Student: The target is linear gramicidin synthase subunit B from Actinomycetes, possibly just one domain of it: MIRGPAWFRRRRLERELTEVWCAVLRRERIGRTDRFADLGGDSIAAVRIVNALADRLGTDLSVRVLLETQTVAGMAERVLAPGDGEAGP

The starting nanobody, numbered sequentially along its chain, is: QVQLVESGGGLVQAGDSLRLACAASGITGIIDWMGWFRQAPGKEREYIARIDGSDGNTYYADSVKGRYTISRDNAKNTAYLQMNSLKPEDTANYYCAADLVDDEGRMYPGDDYWGQGTQVTVSS

All the structures and binding effects here are computed predictions, with no laboratory measurement behind them.

What does the replacement D111E in the binder's CDR3 do?

Tutor: The modelled interaction is essentially unchanged. Aspartate and glutamate both only graze target R15, so the extra length seems to give the negative charge nothing new to do. The starting design stays.

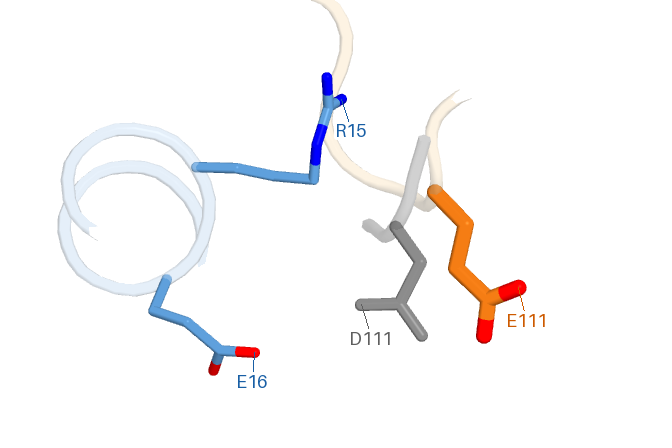
D111E near target R15 and E16, with the old side chain gray, the new one orange and target residues blue. These views use one predicted model apiece and draw its polar contacts as dashes; the text follows the consensus of the predictions, so the two can differ.

Student: What about W33Y in CDR1?

Tutor: That is a predicted loss, so W33 stays. The tryptophan rests against W7, F8 and R11 on a target helix. With tyrosine, the complex cannot be placed reliably, so its contacts are unknown. The smaller ring may cover this aromatic patch less well.

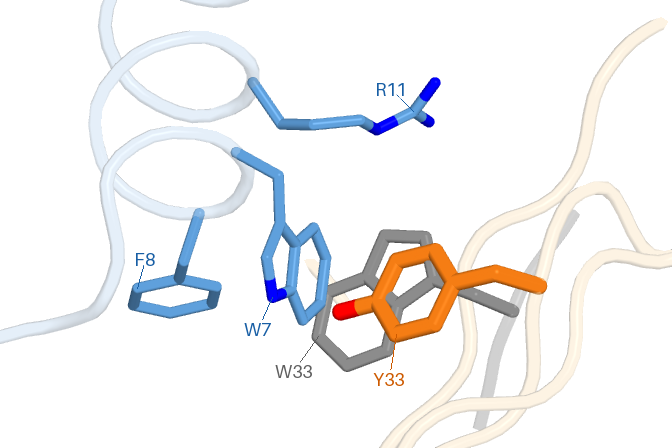
W33Y with target W7, F8 and R11.

Student: Suppose CDR3 takes M107Y and Y108V together.

Tutor: The modelled interface improves, making this the best design so far. Binder M107 lies against target E14 and shares a backbone hydrogen bond with I30, whereas Y107 hydrogen-bonds to E14 and presses against both E14 and R15. Next door, binder Y108 leans on target R29, while V108 makes a backbone hydrogen bond to R15. Closer engagement of the helix may explain the gain, though neither replacement can be credited alone. Both carry forward.

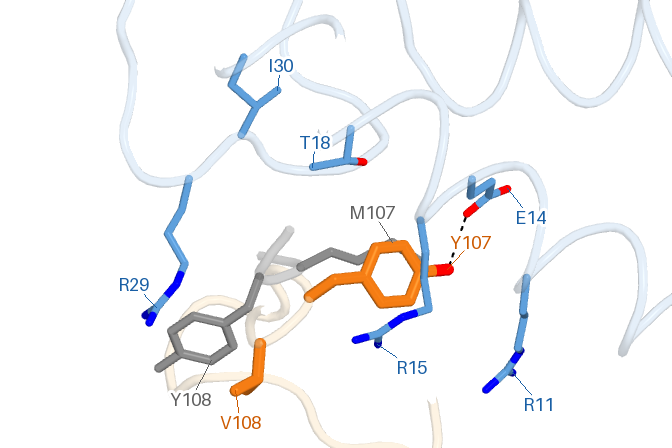
M107Y and Y108V among target E14, R15, R29 and I30.

Student: On that background, how does W33Y fare alongside R106L in CDR3?

Tutor: The pair is predicted to diminish binding sharply, and neither is kept. Beforehand, binder W33 covers target W7, F8 and R11, and binder R106 lies along the target's R29, I30 and G31, with a salt bridge to D34. Afterwards there is no trustworthy arrangement to inspect. W33Y probably contributes, given its earlier result, but the leucine's share is unclear.

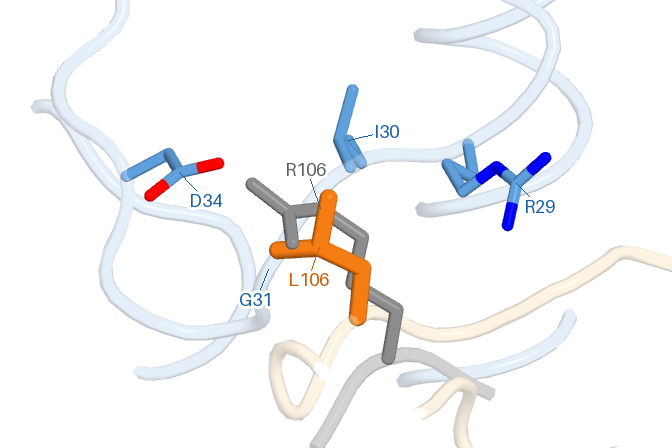
R106L beside target R29, I30, G31 and D34.

Student: And reversing a charge in CDR1 with D32K?

Tutor: The modelled interaction gets weaker. Binder D32 forms a salt bridge with target R11, and lysine puts a positive charge beside that arginine instead. Repulsion is the likely cost, even though binder R50 no longer sits close to R11 and binder W114 picks up target I2. The lysine is dropped.

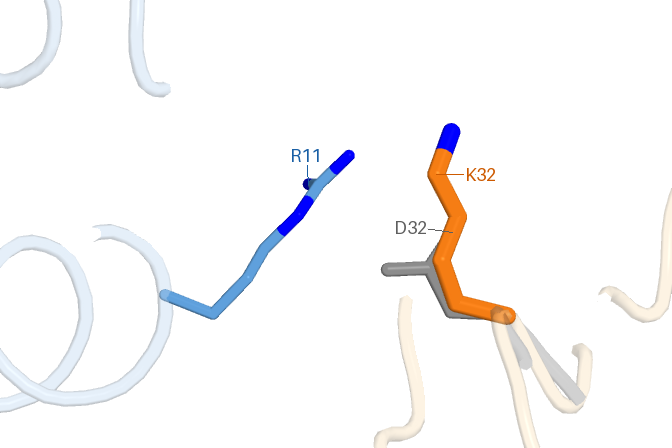
D32K next to target R11.

Student: Does L100I in CDR3 change anything?

Tutor: Predicted binding holds level, and L100 remains. Either side chain only brushes target R15, so moving the branch point presumably matters little.

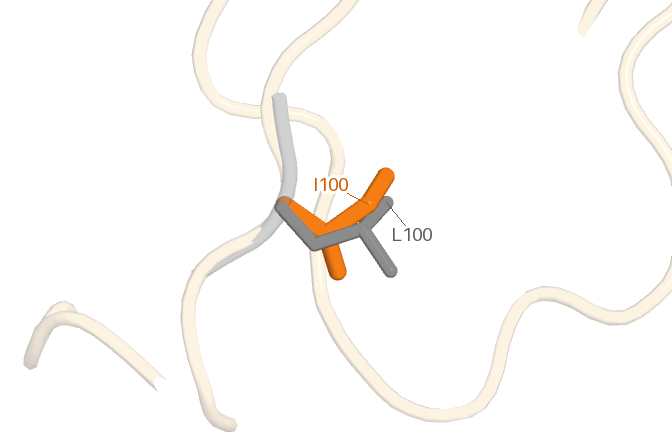
L100I, with no target residue near enough to draw.

Student: What happens with D112F, further along CDR3?

Tutor: It is predicted to boost binding. The aspartate has a salt bridge to target R12, while the phenylalanine nestles against F8, R11, R12 and R15. Binder D111 takes over the bridge to R12, and binder V108 reaches target R29, although binder R106 loses its bridge to target D34. Arginines offer flat faces and hydrocarbon stems as well as charge, which may be why a ring suits this spot. F112 joins the best design so far.

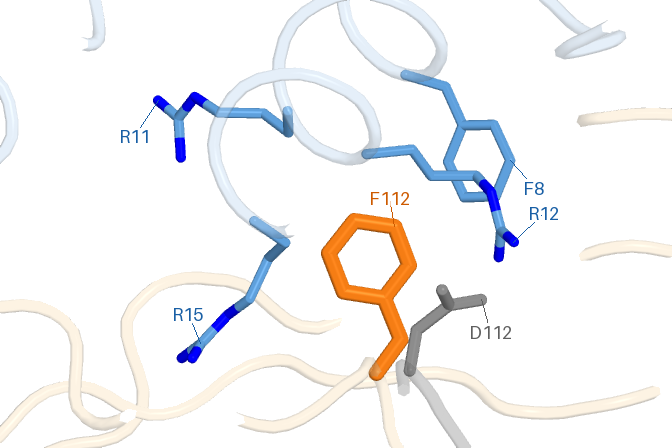
D112F with target F8, R11, R12 and R15.

Student: How about P109G in the same loop?

Tutor: The modelled interface deteriorates badly, so proline stays. P109 sits against target C22. Glycine instead makes a backbone hydrogen bond to target R15, but binder L100 loses its own bond to R15, and binder V108 leaves target R29. Proline restricts the backbone and glycine frees it, so the loop may lose a useful shape.

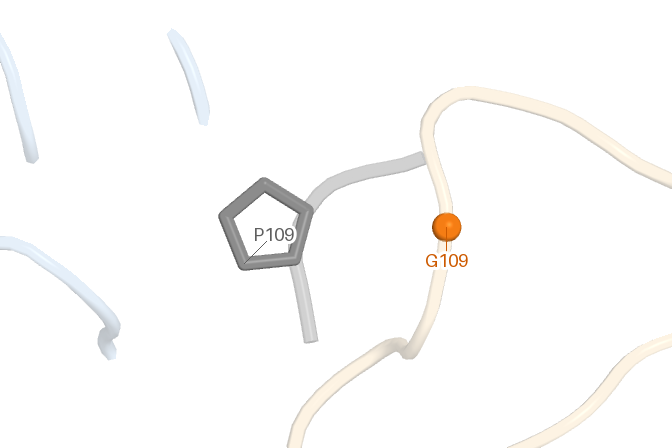
P109G, with the old binder overlaid on the new pose and no target residue near enough to draw.

Student: What if position 112 changes again, with F112E?

Tutor: A predicted loss follows, and F112 is retained. Glutamate still touches target F8 and forms a salt bridge with R12, but gives up the ring's contacts with R11 and R15. Binder D111 also loses its bridge to R12. Since both acids trail phenylalanine, broad packing appears more valuable here than charge pairing.

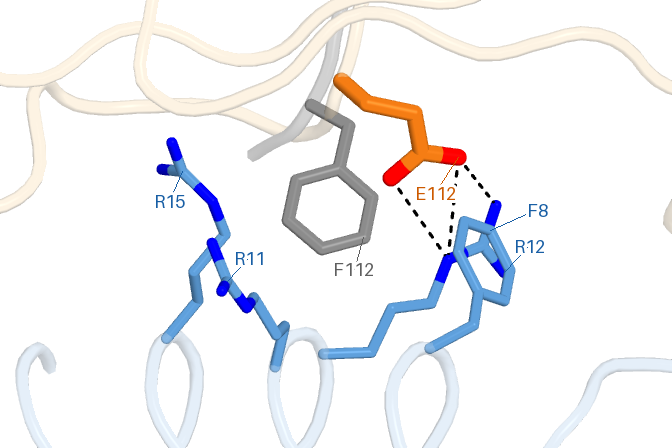
F112E amid target F8, R11, R12 and R15.

Student: How does Y107W in CDR3 compare with the best design so far?

Tutor: Its modelled interaction is much weaker. By now, binder Y107 fits against target E14, R15, T18 and R32, with a hydrogen bond to E14 and a backbone one to I30. Tryptophan keeps most of that and even reaches R11, but the E14 hydrogen bond disappears, as does binder L100's backbone bond to R15. Extra surface apparently cannot make up for those bonds. Y107 stays.

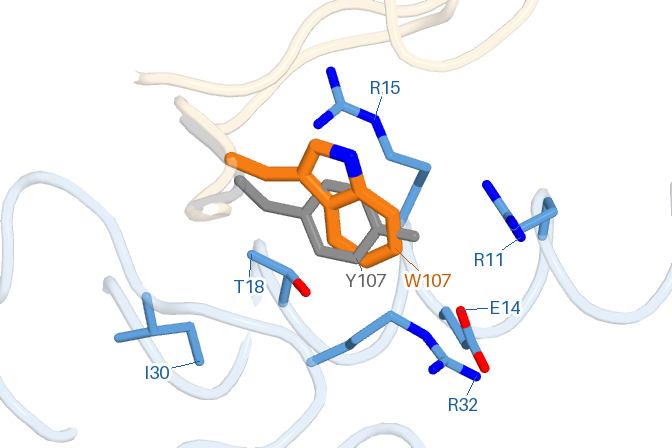
Y107W with target R11, E14, R15, T18, I30 and R32.

Student: And Y59W in CDR2 combined with Y107R?

Tutor: That design shows a large predicted loss and is set aside. Binder position 59 moves from target P89 to P5 and W7. R107 keeps the backbone bond to target I30, but brings positive charge close to R11, R15 and R32. Elsewhere, the binder's framework gains backbone bonds to target R3, while its W33 comes off W7 and F8. Repulsion and a shifted fit are plausible causes, but the replacements cannot be judged separately.

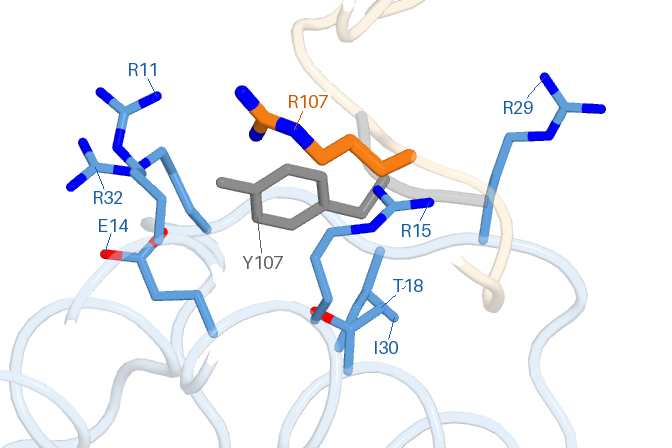
Y107R among target R11, E14, R15, I30 and R32.

Student: What comes of R50F in CDR2?

Tutor: Predicted binding falls steeply, so R50 remains. The arginine rests on target W7, and phenylalanine spreads over P5, W7 and F8. Binder D52 gains a salt bridge to target R11, but binder Y47 loses W7 and binder F112 loses R11 and R15. The ring may win local contact at the expense of the wider fit.

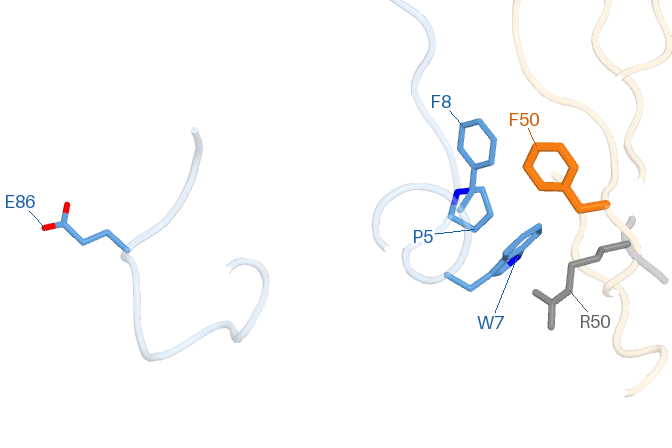
R50F with target P5, W7, F8 and E86.

Student: Back in CDR1, what does D32N do?

Tutor: The modelled interaction gets stronger, and N32 enters the best design so far. The aspartate's salt bridge to target R11 gives way to only a glancing contact, so the contacts do not explain the gain. Taken with D32K, this suggests that the position can do without a negative charge but tolerates a positive one poorly.

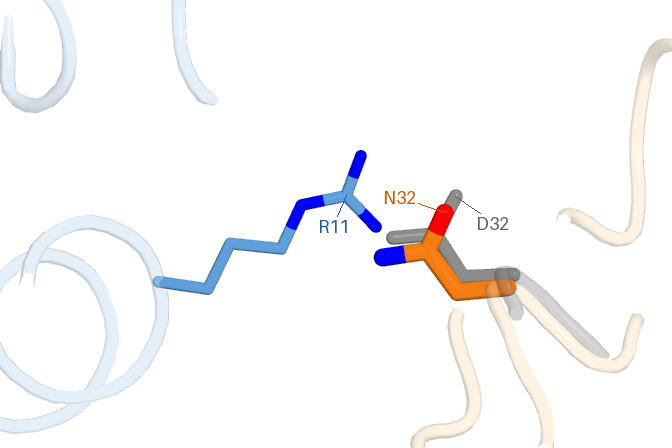
D32N beside target R11.

Student: How do G110Y and D111P do together in CDR3?

Tutor: They are predicted to diminish binding greatly, and both are discarded. Binder G110 has a backbone hydrogen bond to target E19, whereas Y110 bonds to R15. Proline at 111 gives up the salt bridge to target R12 and finds no stable partner. Those losses or a stiffer backbone could be responsible, and either replacement might dominate.

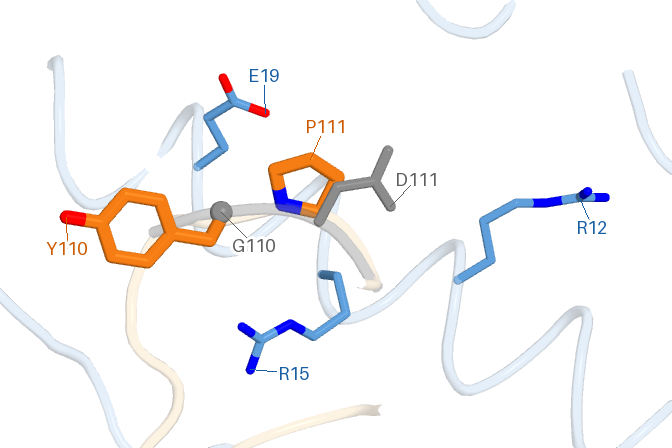
G110Y and D111P near target R12, R15 and E19.

Student: What about V108L in that loop?

Tutor: The modelled interface deteriorates markedly, so valine stays. Leucine preserves the backbone bond to target R15 but loses contact with R29. Its binder neighbours change too: Y107 loses its backbone bond to target I30, P109 leaves C22, and G110 switches from E19 to R15. The longer side chain seems to unsettle this whole stretch.

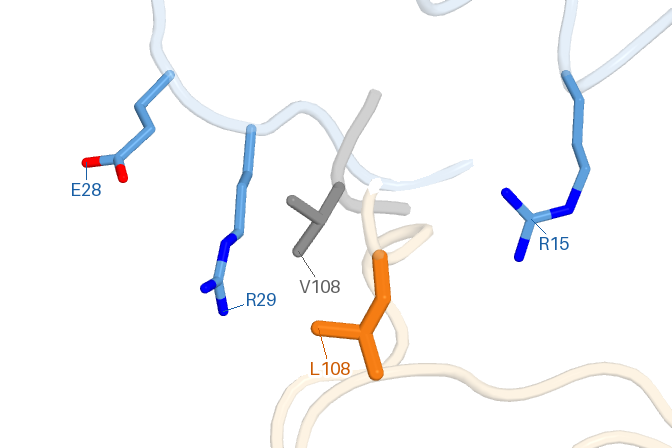
V108L with target R15, E28 and R29.

Student: What is the effect of Y107F?

Tutor: It brings a large predicted loss. Phenylalanine keeps the packing against target E14, R15, T18 and R32, plus the backbone bond to I30. Only the hydrogen bond to E14 goes, which points strongly to the tyrosine's hydroxyl as an important feature. Tyrosine is kept.

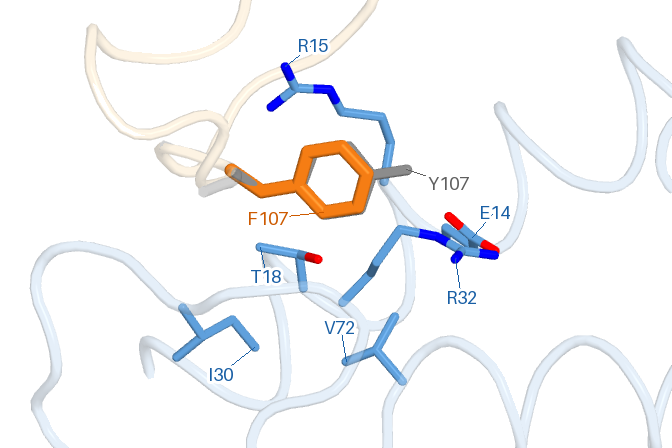
Y107F with target E14, R15, T18, I30 and R32.

Student: And D52Y in CDR2?

Tutor: The modelled interaction gets far weaker, so D52 stays. Its salt bridge to target R11 is exchanged for a ring that hardly reaches W7. Binder D99 and Y107 engage R11 instead, while binder V108 loses target R29 and G110 loses its bond to E19. The aspartate may hold R11 in a way that also suits CDR3.

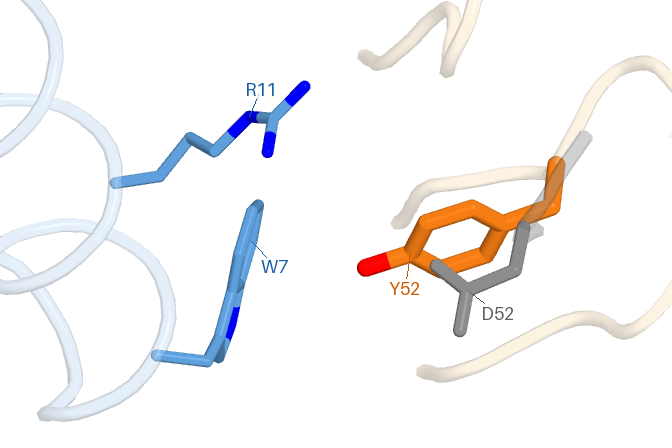
D52Y near target W7 and R11.

Student: What does R106L do by itself?

Tutor: Predicted binding is about the same, and R106 is retained. Leucine still lies against target R29 and I30, losing G31 but removing a positive charge near R29. Binder E104 gains a salt bridge to R29 as binder V108 loses touch with it, so the changes may cancel. This hints that W33Y was the main problem in the earlier pair, although the background differs.

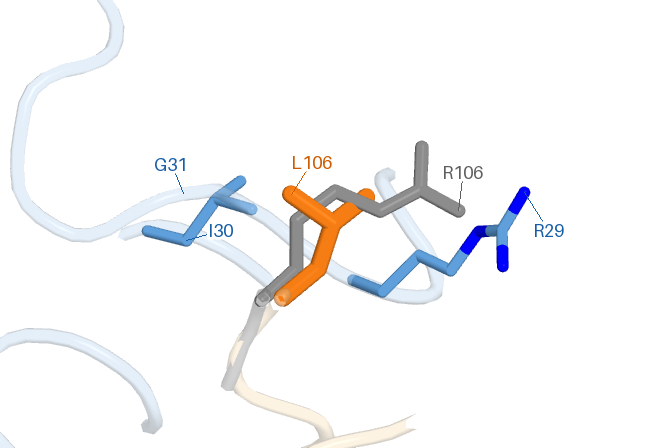
R106L alongside target R29, I30 and G31.

Student: How does Y107Q turn out?

Tutor: The predicted loss is large, and the replacement is rejected. Glutamine hydrogen-bonds to target R11 and T18 and keeps the backbone bond to I30, but lacks both the ring's packing and the bond to E14. Other polar contacts appear to be no substitute.

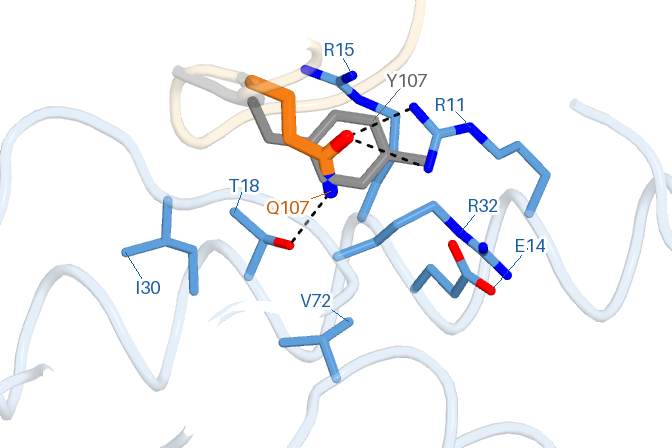
Y107Q among target R11, E14, R15, T18, I30 and R32.

Student: Which design is best overall?

Tutor: The one carrying D32N, M107Y, Y108V and D112F. Its predicted binding is far better than the starting nanobody's, and its interface is modelled with confidence. Its sequence is: QVQLVESGGGLVQAGDSLRLACAASGITGIINWMGWFRQAPGKEREYIARIDGSDGNTYYADSVKGRYTISRDNAKNTAYLQMNSLKPEDTANYYCAADLVDDEGRYVPGDFYWGQGTQVTVSS

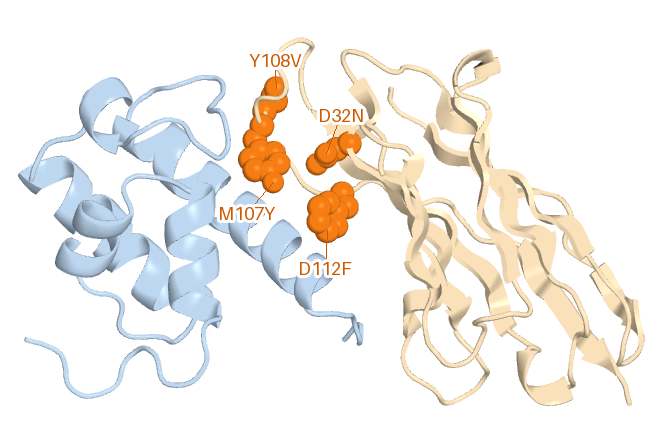
The final complex, with the target pale blue, the binder pale orange and side chains that differ from the start as orange spheres.

Student: So what does this target want from a binder?

Tutor: The predictions favor aromatic rings laid against its arginine-rich helix, supported by well-placed acids. In the binder's CDR3, that means tyrosine at 107, for packing and the hydrogen bond to target E14, and phenylalanine at 112, against target F8 and the nearby arginines. Valine at 108 and proline at 109 are preferred, probably for the loop's shape, and G110 with D111 fares better than the alternative pair tried.

Outside that loop, they favor binder W33 over target W7 and F8, binder R50 against W7, the acidic D52 paired with target R11, and a neutral asparagine at 32. Isoleucine at 100 and leucine at 106 make little difference.

They disfavor a positive charge at 32, an acid at 112, a longer side chain in place of V108, glycine at 109, and giving up Y107's hydroxyl. Rings help only in particular places: phenylalanine at 50 and tyrosine at 52 both bring large predicted losses.